Target, the UDP-4-amino-4,6-dideoxy-N-acetyl-beta-L-altrosamine N-acetyltransferase of Campylobacter pinnipediorum: MIWIKNFIDLDDKETHLVFNWRNDERVSKFMITTNISLNEHIIFIQSLQHSNTKKYFLVFKKDSPIGVISFSDIDTSSCEFGLYQNPNLKGYGQVLIDEIKKYAFNVLGVLKIKSSVLNSNEKAIKLYLKNGFNISDKDDKFKSIELSL

Starting binder, an 87-residue minibinder: SLSPRERAELLRDALRELLEIAERRRREGPPPEVRRYRAQGLSESSPAGHHDVRGIDFTEEQIEGVRRHIEVVERRVARERAREARQ

Backbone model:
């Protein structure tokens, strides 16, 4: 059973869990910013409570937290998306993409989702292609990816 | 572990900082760093993304919501301080 919990509904344990994942080197090495403080994390969660253009979710398989999915720049036609896996787990990329597509197209009701992927991230590129994403060159670091209904 | 008072104070301080960020964003537009990574097409949730609240353009109504939230939490801080003083 796969289900999602909005970041604004996380309890203290879950809040610290995602904070620790975000600061784990296996996750943070892919981020533009380095480690974040607990204060920055809490400010971010409060921003989600007061915004309608950004949503973050903790993803569970049964009782096990497996990763994070997110949506940004949400408008009526499109949004950006993101994901990162629990760094202690492997093989949940497809599950996270499935949850992204389900939420974006069925709940948000957008017609297109988009993101970026590092040029060097061959596993992610293969996974996005398998899931029907269009991929195009953007610059020396990133490809653009998008999926339309 | 944080006491109830400490949790309330942390939340109050986070909301105060969020308010300042949101008001500055409305007044001055996105800062150069936000404009630069947006021009590169980077997502907050992609491998190159980050937790950057400065990119959120809050409406005046949303900012007023933050102000009301601060008022609620300030009352909670006062209650928790009073409770601790009675111990």
């Amino acid at each position: 059973m796969i289900w999602i919990k909005n970041f604004i509904d996380l309890d203290d344990k879950e809040t610290h869990l995602v904070f620790n994942w975000r600061n784990d080197e296996r996750v943070s090495k892919f981020m533009i910013t380095t480690n974040i403080s607990l204060n920055e994390h809490i400010i971010f969660i409060q921003s989600l409570q007061h915004s309608n253009t950004k949503k973050y979710f903790l993803v569970f398989k049964k009782d096990s937290p497996i990763g994070v999915i997110s949506f940004s720049d949400i408008d009526t036609s499109s949004c950006e998306f993101g994901l990162y896996q629990n760094p202690n787990l492997k093989g949940y990329g497809q599950v996270l993409i499935d949850e992204i597509k389900k939420y974006a197209f069925n709940v948000l009701g957008v017609l297109k989702i988009k993101s970026s992927v590092l040029n060097s991230n061959e596993k992610a590129i293969k996974l996005y292609l398998k899931n029907g994403f269009n991929i195009s060159d953007k610059d020396d670091k990133f490809k653009s990816i998008e999926l339309s209904l | 572990s944080l006491s109830p008072r400490e949790r309330a104070e942390l939340l109050r301080d986070a909301l105060r900082e969020l308010l300042e960020i949101a008001e500055r964003r409305r007044r001055e537009g996105p800062p150069p760093e936000v404009r630069r990574y947006r021009a590169q097409g980077l997502s907050e949730s992609s491998p190159a993304g980050h937790h950057d609240v400065r990119g959120i353009d809050f409406t005046e109504e949303q900012i007023e919501g933050v102000r009301r939230h601060i008022e609620v939490v300030e009352r909670r801080v006062a209650r928790e301080r009073a409770r601790e003083a009675r111990q």

The binder's first helix lay against target Ile42, Ile43, Gln46 and Ser47, and its third against target His50. A long binder loop reached across target Phe30, Ile32, Phe44, Tyr56 and Phe142. All structures and effects on binding described here were computed, not measured.

## Variant 1

Histidine in place of Leu18, with tyrosine in place of Ser45, sharply reduced predicted binding. No reliable complex emerged. Leu18 had nestled against target Ile43, Gln46 and Ser47, while Ser45 only grazed the target. Lost hydrophobic packing or crowding by tyrosine could be responsible.

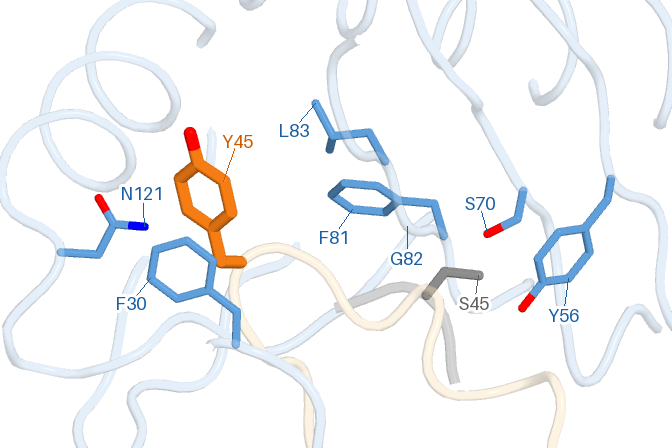
Tyrosine in place of Ser45, overlaid on the earlier pose near target Tyr56, Ser70 and Phe81, with the old side chain gray, the new orange and target residues blue. Here and below, any dashes link polar atoms that lie close in one sampled model; the text goes by what most predictions agree on, which may be fewer bonds.

## Variant 2

Glutamate in place of Leu42 and arginine in place of Ser43 left predicted binding essentially unchanged. Position 42 lost its hydrophobic contacts with target Ile32 and Phe142. The arginine reached Phe142, possibly compensating, but sat near the like-charged target Lys141.

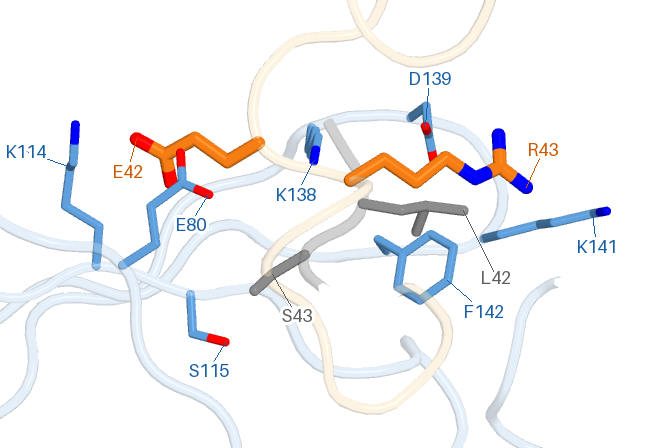
Glutamate and arginine in place of Leu42 and Ser43 near target Lys141 and Phe142, with the old binder overlaid on the new pose.

## Variant 3

With leucine in place of Ala48 and glycine in place of His51, predicted binding improved. The larger leucine kept a backbone hydrogen bond to target Ile32, lost one to Phe30, and spanned the greasy side chains of Ile32 and Phe142. Glycine gave up the histidine's contacts, including target Arg22 and Tyr56. The pose shifted, bringing binder Pro47 against target Phe81 and Gly82, and binder His50 against target Phe7. Either mutation could have helped, and both entered the running best.

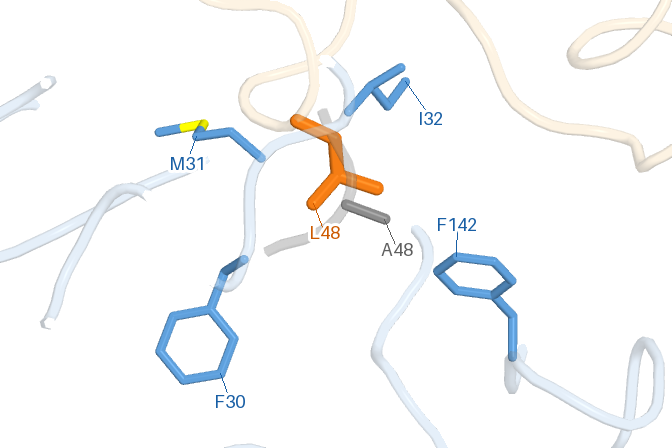
Leucine in place of Ala48, beside target Ile32 and Phe142.

## Variant 4

Tryptophan in place of Gly41 was expected to reduce affinity. The indole met target Ile32, but the backbone hydrogen bond to target Lys138 disappeared, as did binder Pro47's contact with target Phe81. The bulky ring probably displaced the loop.

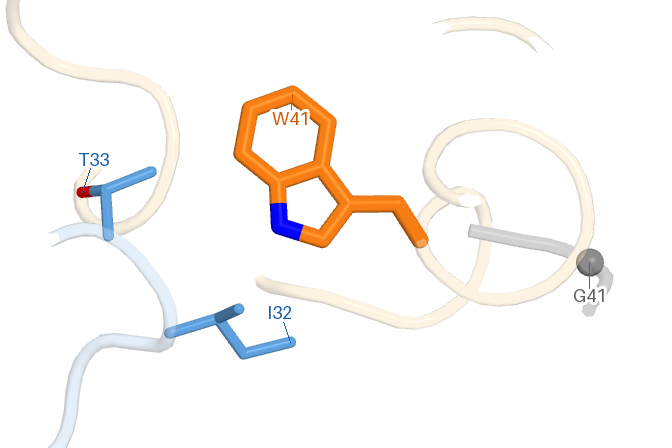
Tryptophan in place of Gly41 near target Ile32 and Thr33, with the old binder overlaid on the new pose.

## Variant 5

Predicted binding fell steeply with lysine in place of Leu48 and aspartate in place of Val66. The complex could not be modelled with confidence. Both put charge where a nonpolar side chain had served, Leu48 against target Ile32 and Phe142, and Val66 against target His50.

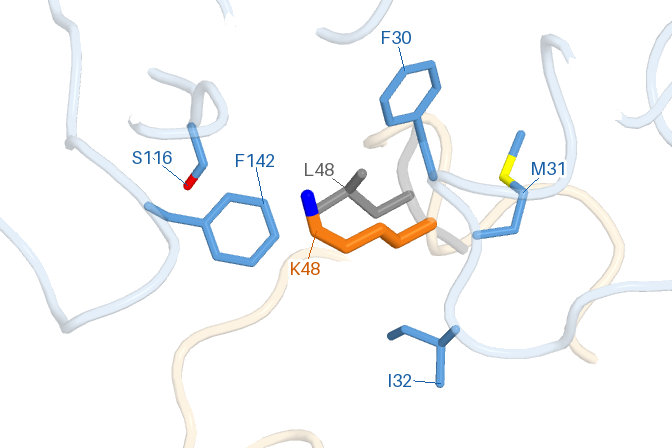
Lysine in place of Leu48, near target Ile32 and Phe142.

## Variant 6

Glutamine in place of Leu11, with glutamate in place of binder His50, was expected to enhance affinity. Gln11 stayed against target Gln46 and added a hydrogen bond to it. Glu50 retained hydrogen bonds to target Tyr84 and, through the backbone, Arg22, whose positive charge plausibly suited an acidic neighbour. Their contributions could not be separated, and both were carried forward.

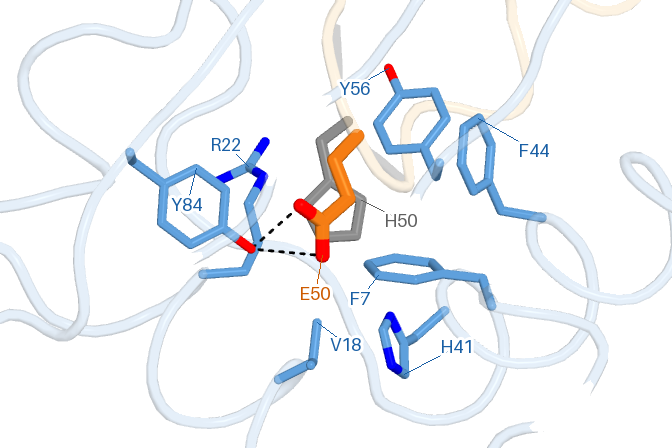
Glutamate in place of binder His50, among target Arg22, Tyr56 and Tyr84.

## Variant 7

Glutamate in place of Gly55 reduced predicted binding. Like glycine, it only brushed target Lys54, forming no salt bridge. The cost may have been indirect, since binder Glu50 lost contacts with target Phe7 and Arg22 and its hydrogen bond to Tyr84.

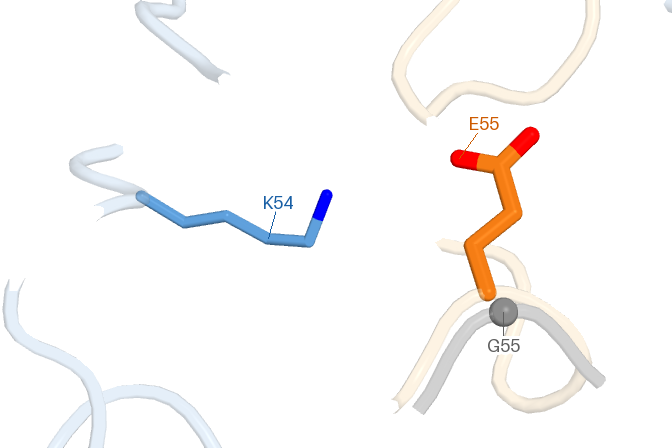
Glutamate in place of Gly55, near target Lys54.

## Variant 8

Glycine in place of Leu18 and lysine in place of Arg54 greatly reduced predicted binding. The binder adopted a different pose, with position 54 trading a hydrogen bond to target Thr33 for a salt bridge to Asp73. Glycine, a poor helix former, kept only a slight contact with target Ile43, making it the likelier cause.

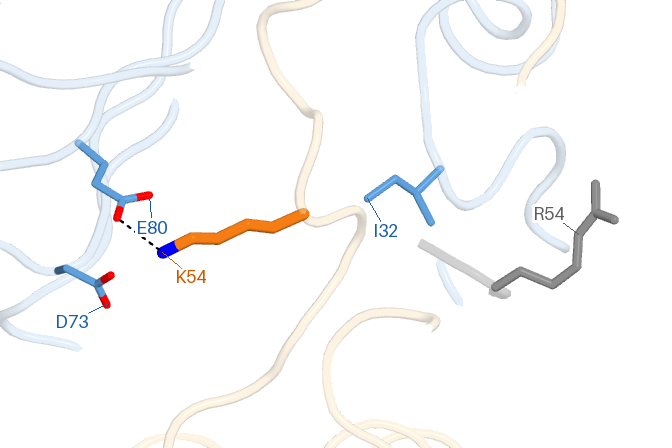
Lysine in place of Arg54 near target Asp73, with the old binder overlaid on the new pose.

## Variant 9

Aspartate in place of Gly55 made no appreciable difference to predicted binding. It too only skimmed target Lys54, but binder Glu50 kept its contacts. Negative charge alone therefore seemed not to explain glutamate's penalty here.

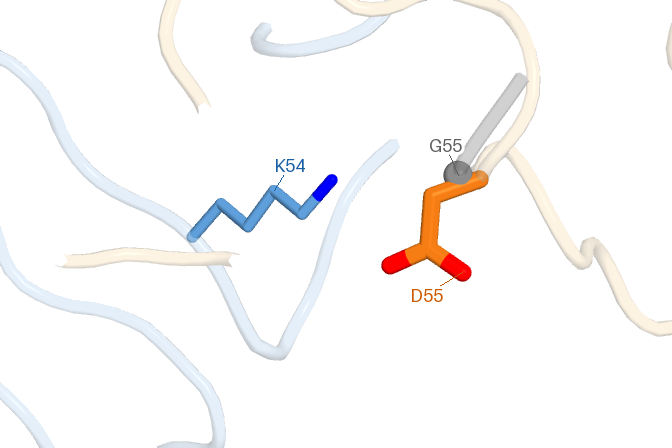
Aspartate in place of Gly55, near target Lys54.

## Variant 10

Predicted binding held steady with leucine in place of Asp52 and glutamate in place of Arg54. Both hydrogen bonds to target Thr33 went, Leu52 scarcely reached target Phe44, and Glu54 found no lasting partner. Those bonds appeared dispensable.

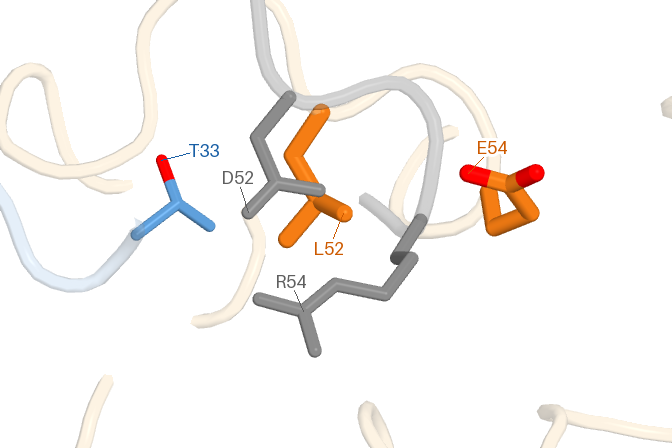
Leucine and glutamate in place of Asp52 and Arg54, near target Thr33.

## Variant 11

Glutamine in place of both Ser46 and Ile56 was expected to lower affinity. Gln46 hydrogen-bonded to target Ser115 and Ser116, where serine had merely grazed Glu80. Gln56 replaced isoleucine's packing against target Ser47 with a hydrogen bond. The new bonds may not have repaid the cost of stripping water from these polar groups.

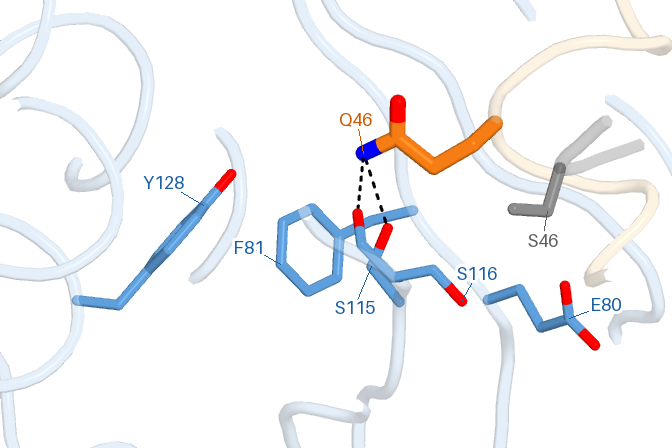
Glutamine in place of Ser46, near target Ser115 and Ser116.

## Variant 12

Phenylalanine in place of Gln62, with alanine in place of Val66, markedly reduced predicted binding. The ring met target Ser47 and His50 but could not make glutamine's hydrogen bond to the His50 backbone. Binder Phe58 lost both those target residues, suggesting it was crowded out. Ala66 still touched His50, with less surface to offer.

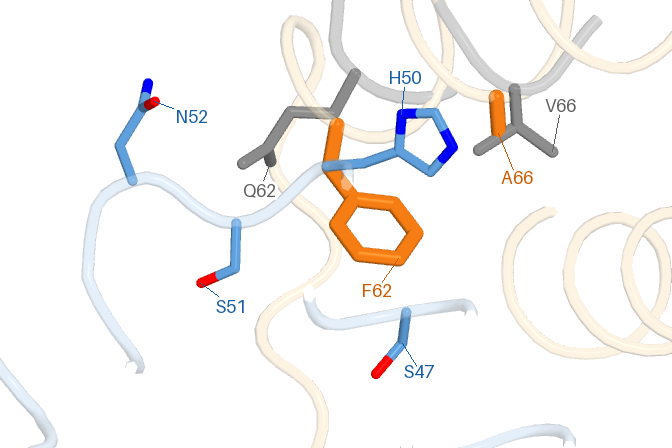
Phenylalanine and alanine in place of Gln62 and Val66, around target Ser47 and His50.

## Variant 13

With tyrosine in place of both Leu18 and Ser45, predicted binding was severely reduced. No trustworthy pose was found. The rings may have been too large for leucine's seat by target Ile43, or for serine's near target Asp73. Neither mutation was tested alone.

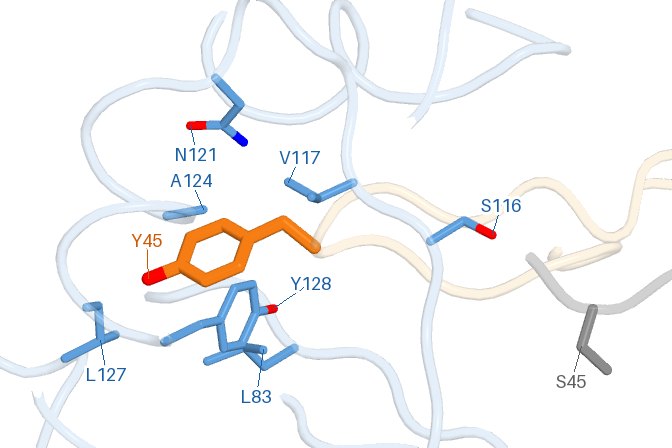
Tyrosine in place of Ser45, overlaid on the earlier pose near target Leu83, Val117 and Tyr128.

## Variant 14

Asparagine in place of Glu17 and methionine in place of Glu33 left predicted binding much as it was. The shorter Asn17 lost a hydrogen bond to target Asn39, apparently a minor one, but stayed against Ile43. Binder position 33 made no persistent contact either way.

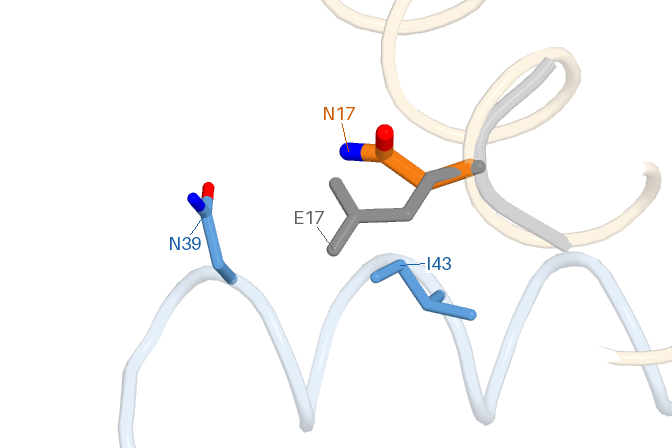
Asparagine in place of Glu17, near target Asn39 and Ile43.

## Variant 15

Threonine in place of Gly49 improved predicted binding. Glycine had hardly engaged target Phe44 and Tyr56, whereas threonine rested against target Thr33. Binder Glu50 and Val53 gained contact with Phe44, while Asp52 and Arg54 released Thr33. The branched side chain may have both added packing and steadied the loop. This became the running best.

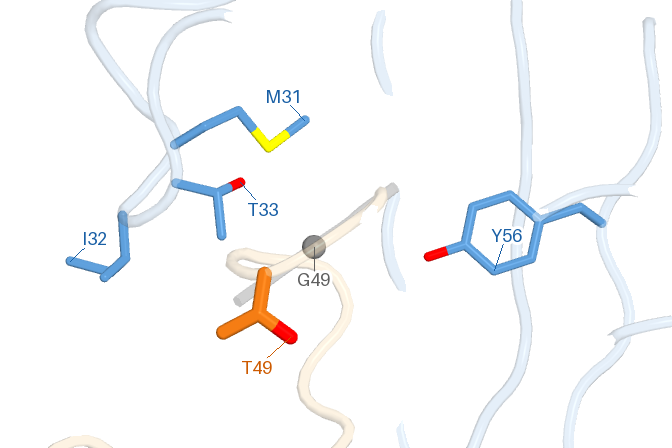
Threonine in place of Gly49, beside target Ile32 and Thr33.

## Variant 16

Arginine in place of Glu17, with tyrosine in place of Phe58, was expected to reduce affinity substantially. Arg17 lost the bond to target Asn39, as asparagine had without evident cost. Tyr58 kept only a glancing contact with target Ser47, where phenylalanine had covered Ser47, His50 and Ser51. The pose shifted, and binder Leu48 lost target Phe142 and its backbone bond to Ile32. The added hydroxyl may have fitted poorly, though arginine could also have contributed.

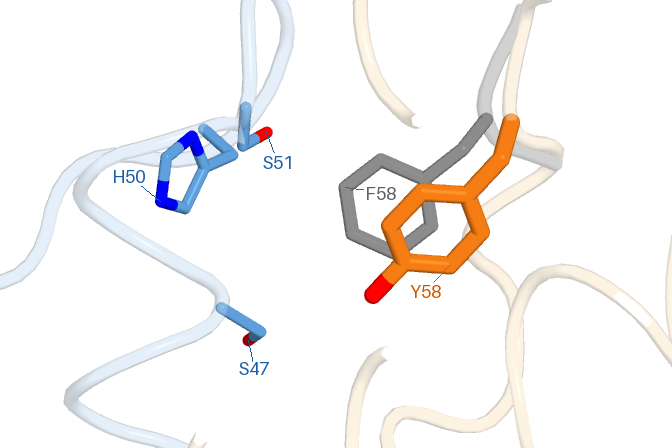
Tyrosine in place of Phe58, near target Ser47, His50 and Ser51.

## What this target wants

The best design was variant 15, carrying Gln11, Leu48, Thr49, Glu50 and Gly51. Its interface was modelled confidently, and its predicted binding was far better than the start's.

Final sequence: SLSPRERAELQRDALRELLEIAERRRREGPPPEVRRYRAQGLSESSPLTEGDVRGIDFTEEQIEGVRRHIEVVERRVARERAREARQ

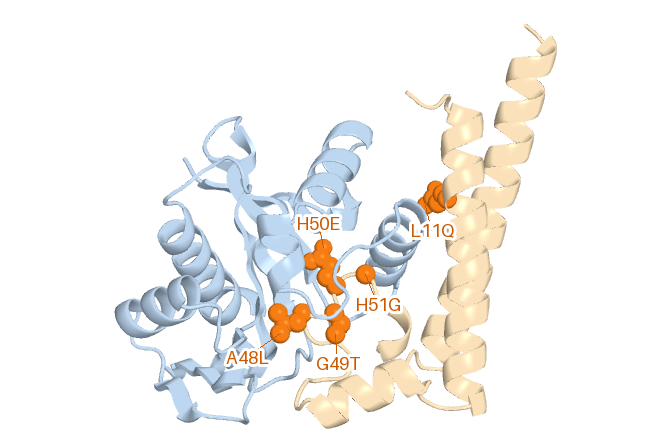
The final complex, with the target pale blue, the binder pale orange and the mutated side chains as orange spheres.

On the binder's first helix, the predictions favored leucine at 18 against target Ile43, and glutamine at 11 to pair with target Gln46. In the loop they favored glycine at 41, leucine at 48 across target Ile32 and Phe142, threonine at 49 against target Thr33, and glutamate at 50 by target Arg22 and Tyr84, followed by glycine at 51. Around target His50, they favored keeping Phe58, Gln62 and Val66. Most of these preferences came from paired mutations, so they remain tentative individually.

The predictions argued against bulky rings at binder positions 18, 41, 45 and 62, charge at the nonpolar contacts 48 and 66, and glutamate at 55. Extra polar bonds did not reliably help, and the better designs added contacts while preserving the hydrophobic core of the interface.